# Substitutions in a nanobody against a TfoX N-terminal domain-containing protein

The target is a TfoX N-terminal domain-containing protein: MAYDEGLAERIRERLGADPAVTEKRMFGGVAFLYEGNMAVGVTGDDLMVRVGPDASDAALARPGARVFDMTGRPMRGWVVVDGAAVAEDGTLGAWLDEGRAFAASLPPK

The starting nanobody, numbered sequentially along its chain: EVQLVESGGGLVQPGGSLRLSCAASGFTVSELDMGWFRQAPGQEREFVALIFAIFGNTDYSDSAKGRFTISRDNAKNTVYLQMNSLKPEDTGVYFCAADANLSLSSSASSFDYWGQGTQVTVSS

Co-folded model of the target and the binder:
Amino acid sequence: MAYDEGLAERIRERLGADPAVTEKRMFGGVAFLYEGNMAVGVTGDDLMVRVGPDASDAALARPGARVFDMTGRPMRGWVVVDGAAVAEDGTLGAWLDEGRAFAASLPPK
Amino acid sequence: EVQLVESGGGLVQPGGSLRLSCAASGFTVSELDMGWFRQAPGQEREFVALIFAIFGNTDYSDSAKGRFTISRDNAKNTVYLQMNSLKPEDTGVYFCAADANLSLSSSASSFDYWGQGTQVTVSS
Repeated sequence: MAYDEGLAERIRERLGADPAVTEKRMFGGVAFLYEGNMAVGVTGDDLMVRVGPDASDAALARPGARVFDMTGRPMRGWVVVDGAAVAEDGTLGAWLDEGRAFAASLPPK
Repeated sequence: EVQLVESGGGLVQPGGSLRLSCAASGFTVSELDMGWFRQAPGQEREFVALIFAIFGNTDYSDSAKGRFTISRDNAKNTVYLQMNSLKPEDTGVYFCAADANLSLSSSASSFDYWGQGTQVTVSS
């Protein structure tokens, strides 16, 4: 099963000019890292965003956001946002900024 | 307090098998990248195997591919390394490690937490 390469390209277009951002293709998805720490990604048709444990409740209240649950357990600090909910560039950009900001709060790798 | 405790090491003949366990406390093993490294005397720690939190993917060193399998049991909060077809060059201290920042890297410098290690000796 592939991931939405169009969504990945939109992320790449917005983050790829930043030399601190790298991209890593994974089985079943793609990850975008800021200074060596994963910030956002794509799995299936949806956006993954690293918001951090403290921001999870607020992030889950936003349209199209839901708990990230890879193996039947919620993963704290992460949300999944429906691809349809980020169709507008401004909405996508706001999510990408949040993931990058959290990754930037971590020690560089 | 984060702790990683390895067990399951020992002496085994070439061609034999061992299963290493890494019991974790202070965090949930499914939320971090978990890895196994090994170190022979006088050598730097060498990457062996990695299981990623986000995608559930695994990665292996060239020497481990096809012989070793990393896995985790979330109910026991434990990570395993199944080692088959063991060779004398697999001898060393095996360390469990965790990367809380999800850097998606097999470099030892990317790992924040380390266990004390368990000795594996492969000899006839």

All structures and binding outcomes here are computed predictions, not measurements.

## 1. S30→I and F52→M

S30→I with F52→M: keep or toss? Toss; predicted binding worsens.

In the starting nanobody, S30 in CDR1 has no steady target contact, while F52 in CDR2 rests against target M26. The mutant cannot be placed reliably on the target, and neither substitution can be blamed alone.

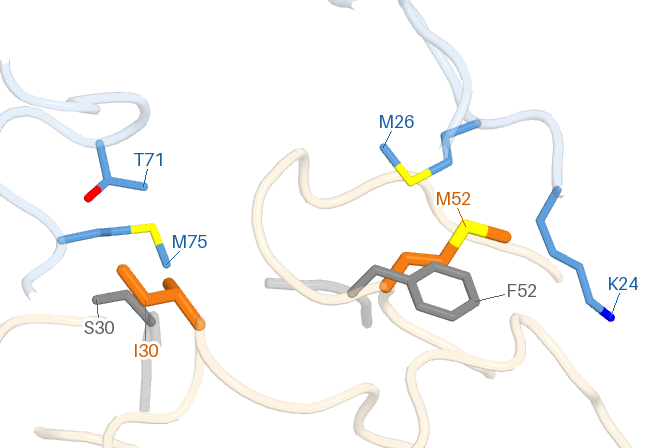
S30→I and F52→M near target K24, M26, T71 and M75, with old side chains gray, new ones orange and target residues blue. In every panel, a dashed line is a polar contact in that particular model; only those that persist from model to model count as bonds in the text.

## 2. I54→R and S110→D

Would the I54→R, S110→D mutant bind less well than the current lead? Yes, it is predicted to.

I54 in CDR2 nestles among target M38, M48, F68, M75 and W78, and the S110 backbone in CDR3 hydrogen-bonds to target K109. No dependable binding mode emerges. A charge in that hydrophobic patch is a plausible cause, though the substitutions are not tested separately.

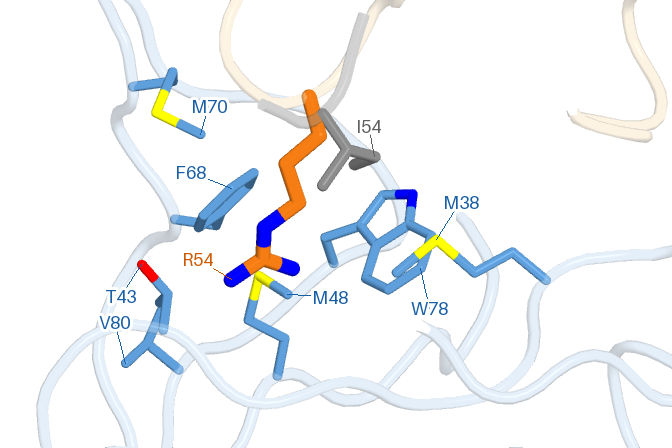
I54→R, overlaid on the earlier pose, among target M38, M48, F68 and W78.

## 3. A100→L

Does A100→L reduce affinity for the target? No, predicted affinity increases, and this mutant becomes the current lead.

In CDR3, the A100 backbone hydrogen-bonds to target R50, whereas L100 only grazes that residue. The contacts do not explain the gain.

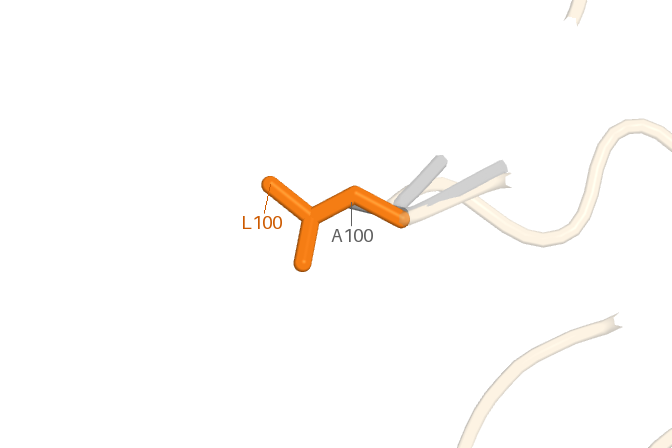
A100→L, with no target residue near enough to draw.

## 4. N101→M

What is the expected effect of N101→M? It is expected to diminish binding.

N101 in CDR3 lies against target L106 and K109, and its backbone hydrogen-bonds to target R50. With methionine the placement becomes uncertain, suggesting that a long nonpolar side chain fits poorly here.

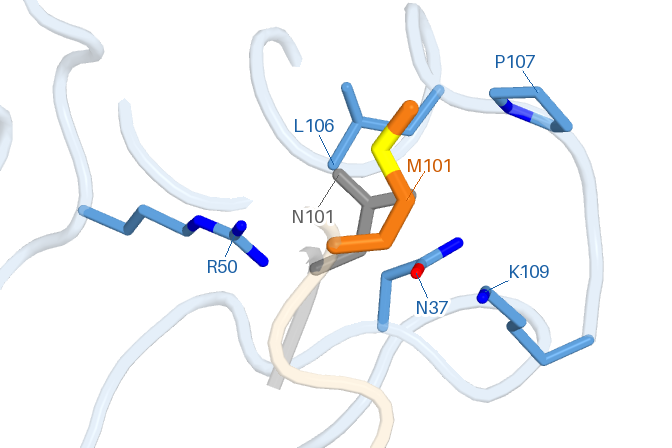
N101→M beside target N37, R50, L106 and K109.

## 5. F55→Y

Is the F55→Y mutant a stronger binder than the current lead? No, it is predicted to be far weaker.

F55 in CDR2 sits against target M26, G28, G29 and M48, while the mutant finds no convincing fit. In this lead, the added hydroxyl may meet that largely nonpolar surface without a hydrogen-bond partner.

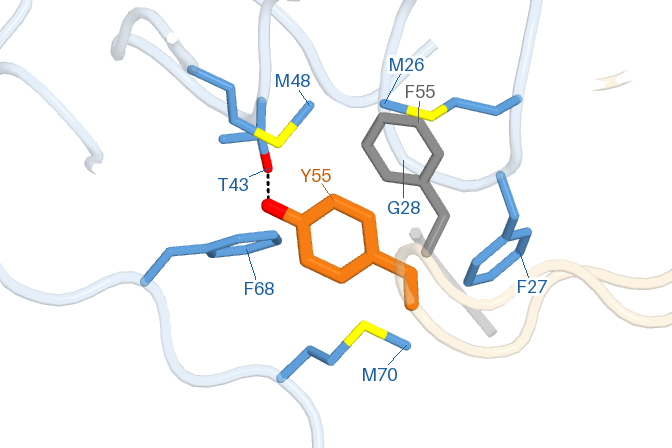
F55→Y near target M26, F27, G28 and M48.

## 6. I54→L and F55→Y

Does the I54→L, F55→Y mutant retain less affinity than the current lead? Yes, its computed affinity is lower.

Binder I54 and F55 cover adjoining hydrophobic surfaces that share target M48. The mutant's contacts cannot be assigned with confidence. Moving the side-chain branch at position 54 is not enough to make tyrosine favorable.

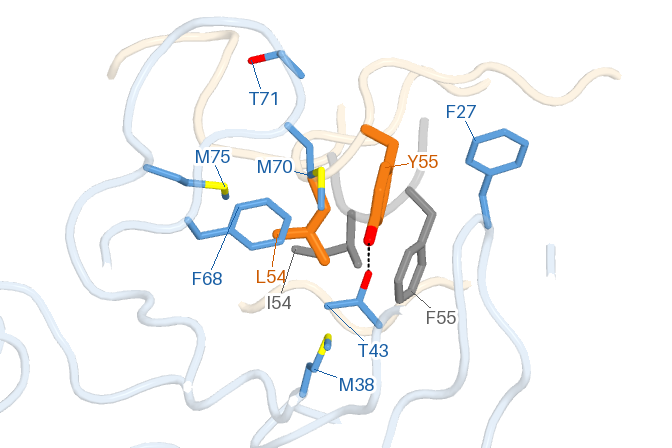
I54→L and F55→Y near target F27, M38, F68 and M75.

## 7. N101→G

N101→G: keep or toss? Keep; predicted binding improves greatly, and the current lead now carries L100 and G101.

Position 101 trades its contacts with target R50, L106 and K109 for a backbone-to-backbone hydrogen bond with target M38. Glycine's small size and flexibility may let CDR3 settle against that strand.

Elsewhere, binder F55, N74 and L100 gain packing against target F27, R73 and L106, respectively. Binder S30, F52 and F55 lose it against target T71, M26 and G29.

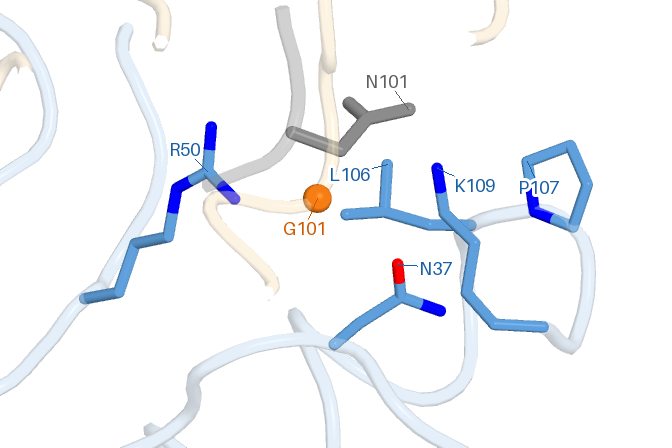
N101→G beside target N37, R50, L106 and K109.

## 8. E31→F and S105→I

Would the E31→F, S105→I mutant bind less well than the current lead? Yes, far less well, by prediction.

E31 in CDR1 brushes target M75 and R76, and F31 leans more fully on M75. Position 105 in CDR3 skims target K24 either way, but nearby binder S103 loses its hydrogen bond to the target G36 backbone. That loss, or removing a negative charge near target R76, may outweigh the new packing.

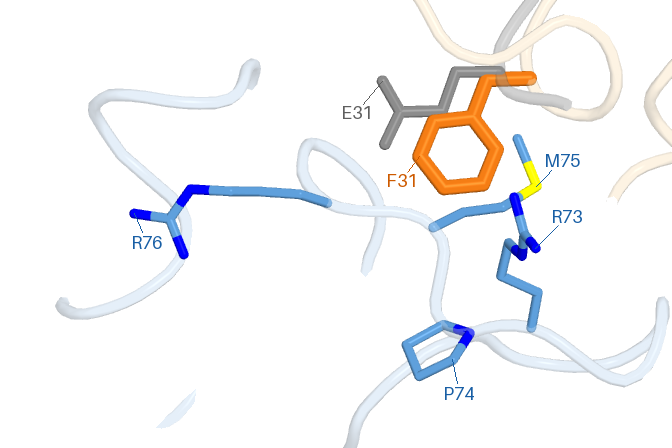
E31→F near target R73, P74, M75 and R76.

## 9. E31→G

Does E31→G reduce affinity for the target? Yes, modelled affinity decreases.

Glycine keeps a faint contact with target M75 but none with target R76. Glutamate may therefore contribute an attraction to the arginine despite touching it so lightly.

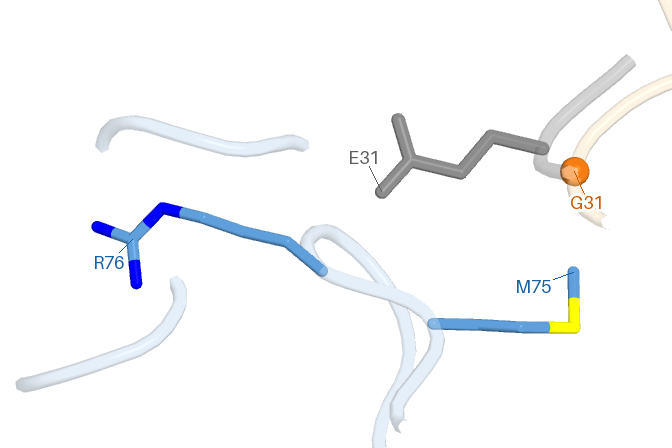
E31→G beside target M75 and R76.

## 10. G56→L

What is G56→L expected to do to binding? It is expected to have little effect, so the current lead stays.

G56 in CDR2 has no lasting target contact, while leucine reaches target T71. Binder E31 and F52 gain packing against target M75 and M26, and binder F55 exchanges target F27 for G29. The added contact brings no clear benefit.

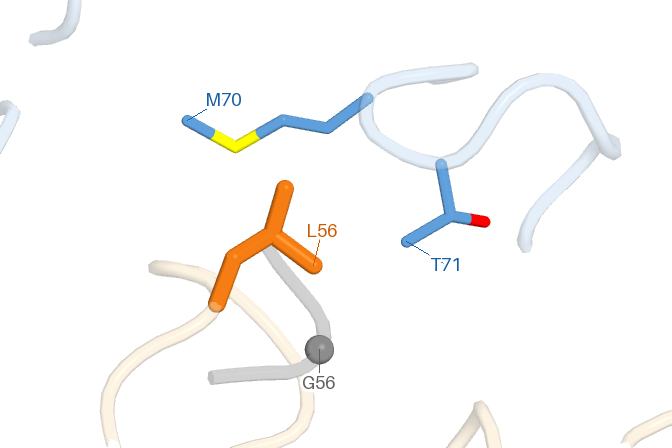
G56→L beside target M70 and T71.

## 11. F111→E

Is the F111→E mutant a stronger binder than the current lead? No, it is modelled as much weaker.

F111 in CDR3 hardly meets target K109, yet the mutant has no reliable bound position. Direct contacts do not account for this; the aromatic ring may support the loop's own shape.

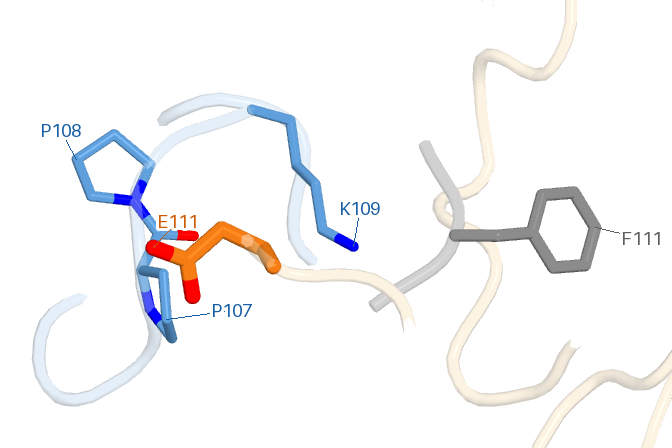
F111→E, overlaid on the earlier pose, near target P107, P108 and K109.

## 12. F55→Y and D112→Y

Does the F55→Y, D112→Y mutant retain less affinity than the current lead? Yes, it is predicted to retain far less.

Binder F55 now rests on target M26, F27, G28 and M70, and D112 in CDR3 forms a salt bridge with target K109. The mutant's placement is uncertain. Tyrosine cannot supply the salt bridge, a likely cost, although either substitution could contribute.

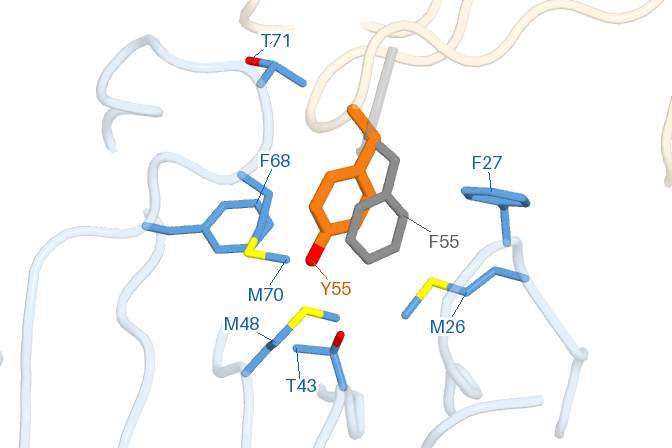
F55→Y, overlaid on the earlier pose, near target M26, F27, T43 and M70.

## 13. L32→A and F55→Y

L32→A with F55→Y: keep or toss? Keep; predicted binding improves, and both join the current lead.

Y55 gives up packing against target M26, retains F27, G28 and M70, and adds a hydrogen bond to target T43. In CDR1, shortening L32 removes a glancing contact with target R50. Binder S103 gains a hydrogen bond to target K109, while binder L100 loses its packing against target L106.

Tyrosine fares poorly in mutants 5, 6 and 12, so its surroundings seem to matter. A32, perhaps with G101, may permit a pose that satisfies the hydroxyl, but no mutant isolates its role.

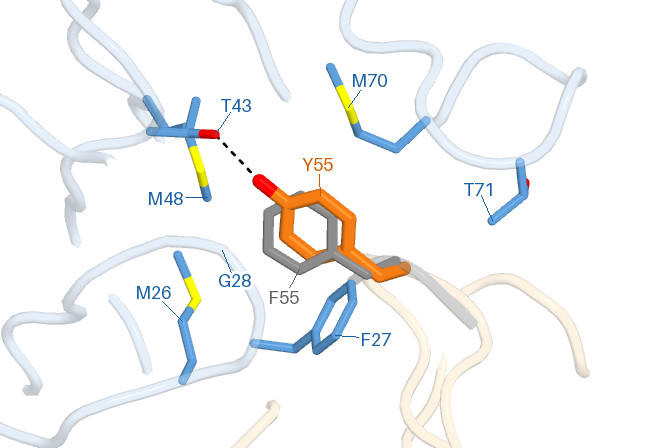
F55→Y near target F27, G28, T43 and M70.

## 14. Y55→N and L100→D

Would the Y55→N, L100→D mutant bind less well than the current lead? Yes, predicted binding is far poorer.

N55 only skims target F27, M70 and T71, lacking the ring's packing and the hydrogen bond to target T43. D100 keeps the backbone hydrogen bond that L100 now makes to target R50. The contacts point to the lost ring, but the new charge may also matter.

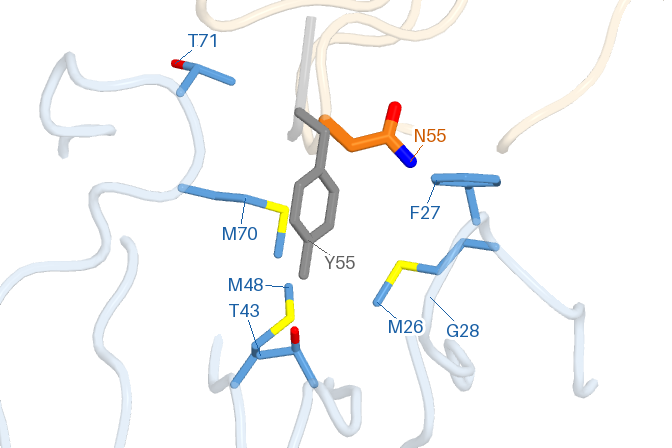
Y55→N near target F27, T43, M70 and T71.

## 15. G101→S

Does G101→S reduce affinity for the target? Yes, computed affinity falls sharply.

Serine keeps the backbone bond to target M38 and adds hydrogen bonds to target N37, R50 and K109. However, binder S103 loses its bonds to target G36 and K109. Even a small side chain at 101 appears to disturb the neighboring network.

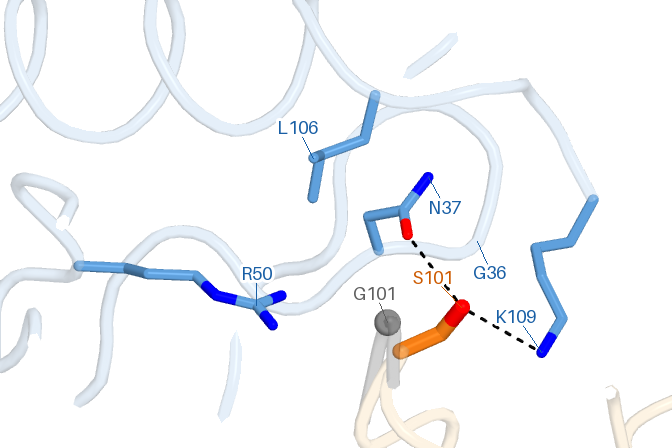
G101→S among target G36, N37, R50 and K109.

## 16. L104→V and S105→H

What effect is expected from L104→V with S105→H? They are expected to diminish binding greatly.

L104 in CDR3 lies against target K24 and M38, while S105 just reaches K24. The mutant yields no trustworthy complex. Valine may be too short or histidine too bulky; this pair cannot tell us which.

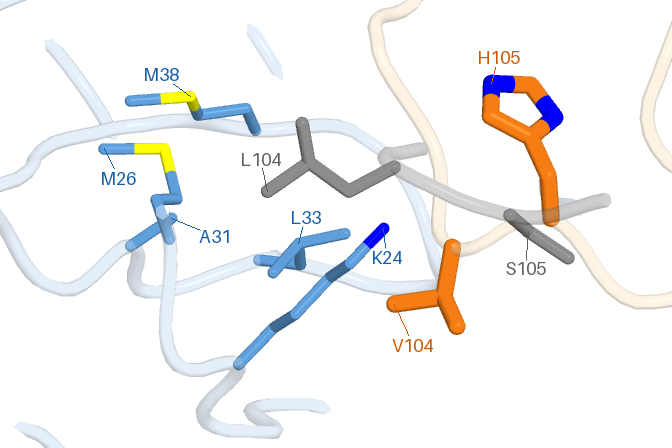
L104→V and S105→H near target K24, M26, L33 and M38.

## The final design and what the target favors

Mutant 13 is the best overall. It carries L32→A, F55→Y, A100→L and N101→G, has a confidently modelled interface, and is predicted to bind far better than the start.

Its sequence: EVQLVESGGGLVQPGGSLRLSCAASGFTVSEADMGWFRQAPGQEREFVALIFAIYGNTDYSDSAKGRFTISRDNAKNTVYLQMNSLKPEDTGVYFCAADLGLSLSSSASSFDYWGQGTQVTVSS

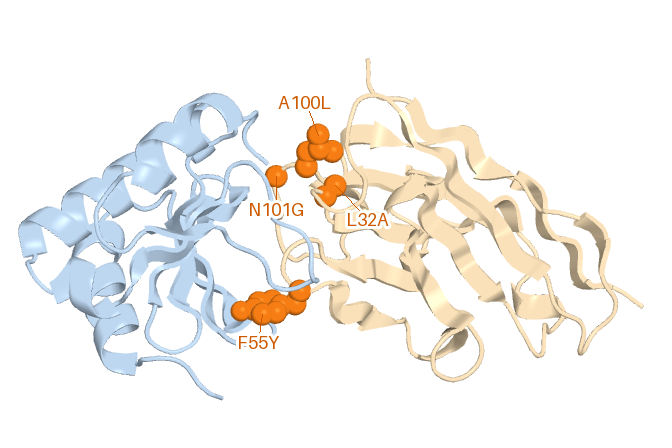
The final complex, with the target pale blue, the binder pale orange and the side chains that differ from the start as orange spheres.

In CDR2, the predictions favor hydrophobic I54 against target M38, M48, F68, M75 and W78, and an aromatic ring at binder position 55 against target F27, G28 and M70. Tyrosine there can also hydrogen-bond to target T43, but comes out ahead only in the mutant carrying A32.

In CDR3, they favor leucine at 100 and glycine at 101, whose backbone pairs with target M38. Binder L102 and L104 supply nonpolar packing around that same methionine, and binder S103 hydrogen-bonds to target K24, G36 and K109. The binder's acidic D99 and D112 form salt bridges with target K109. In CDR1, they favor retaining E31, which hydrogen-bonds to the target R76 backbone in the final complex.

The predictions argue against a side chain at binder position 101, glycine at 31 and glutamate in place of F111. Paired substitutions also caution, less conclusively, against a charge at 54, losing the ring at 55, shortening L104 or removing the acid at 112. Extra contacts alone do not ensure better predicted binding, especially when the hydrogen bonds of binder S103 are lost along the way.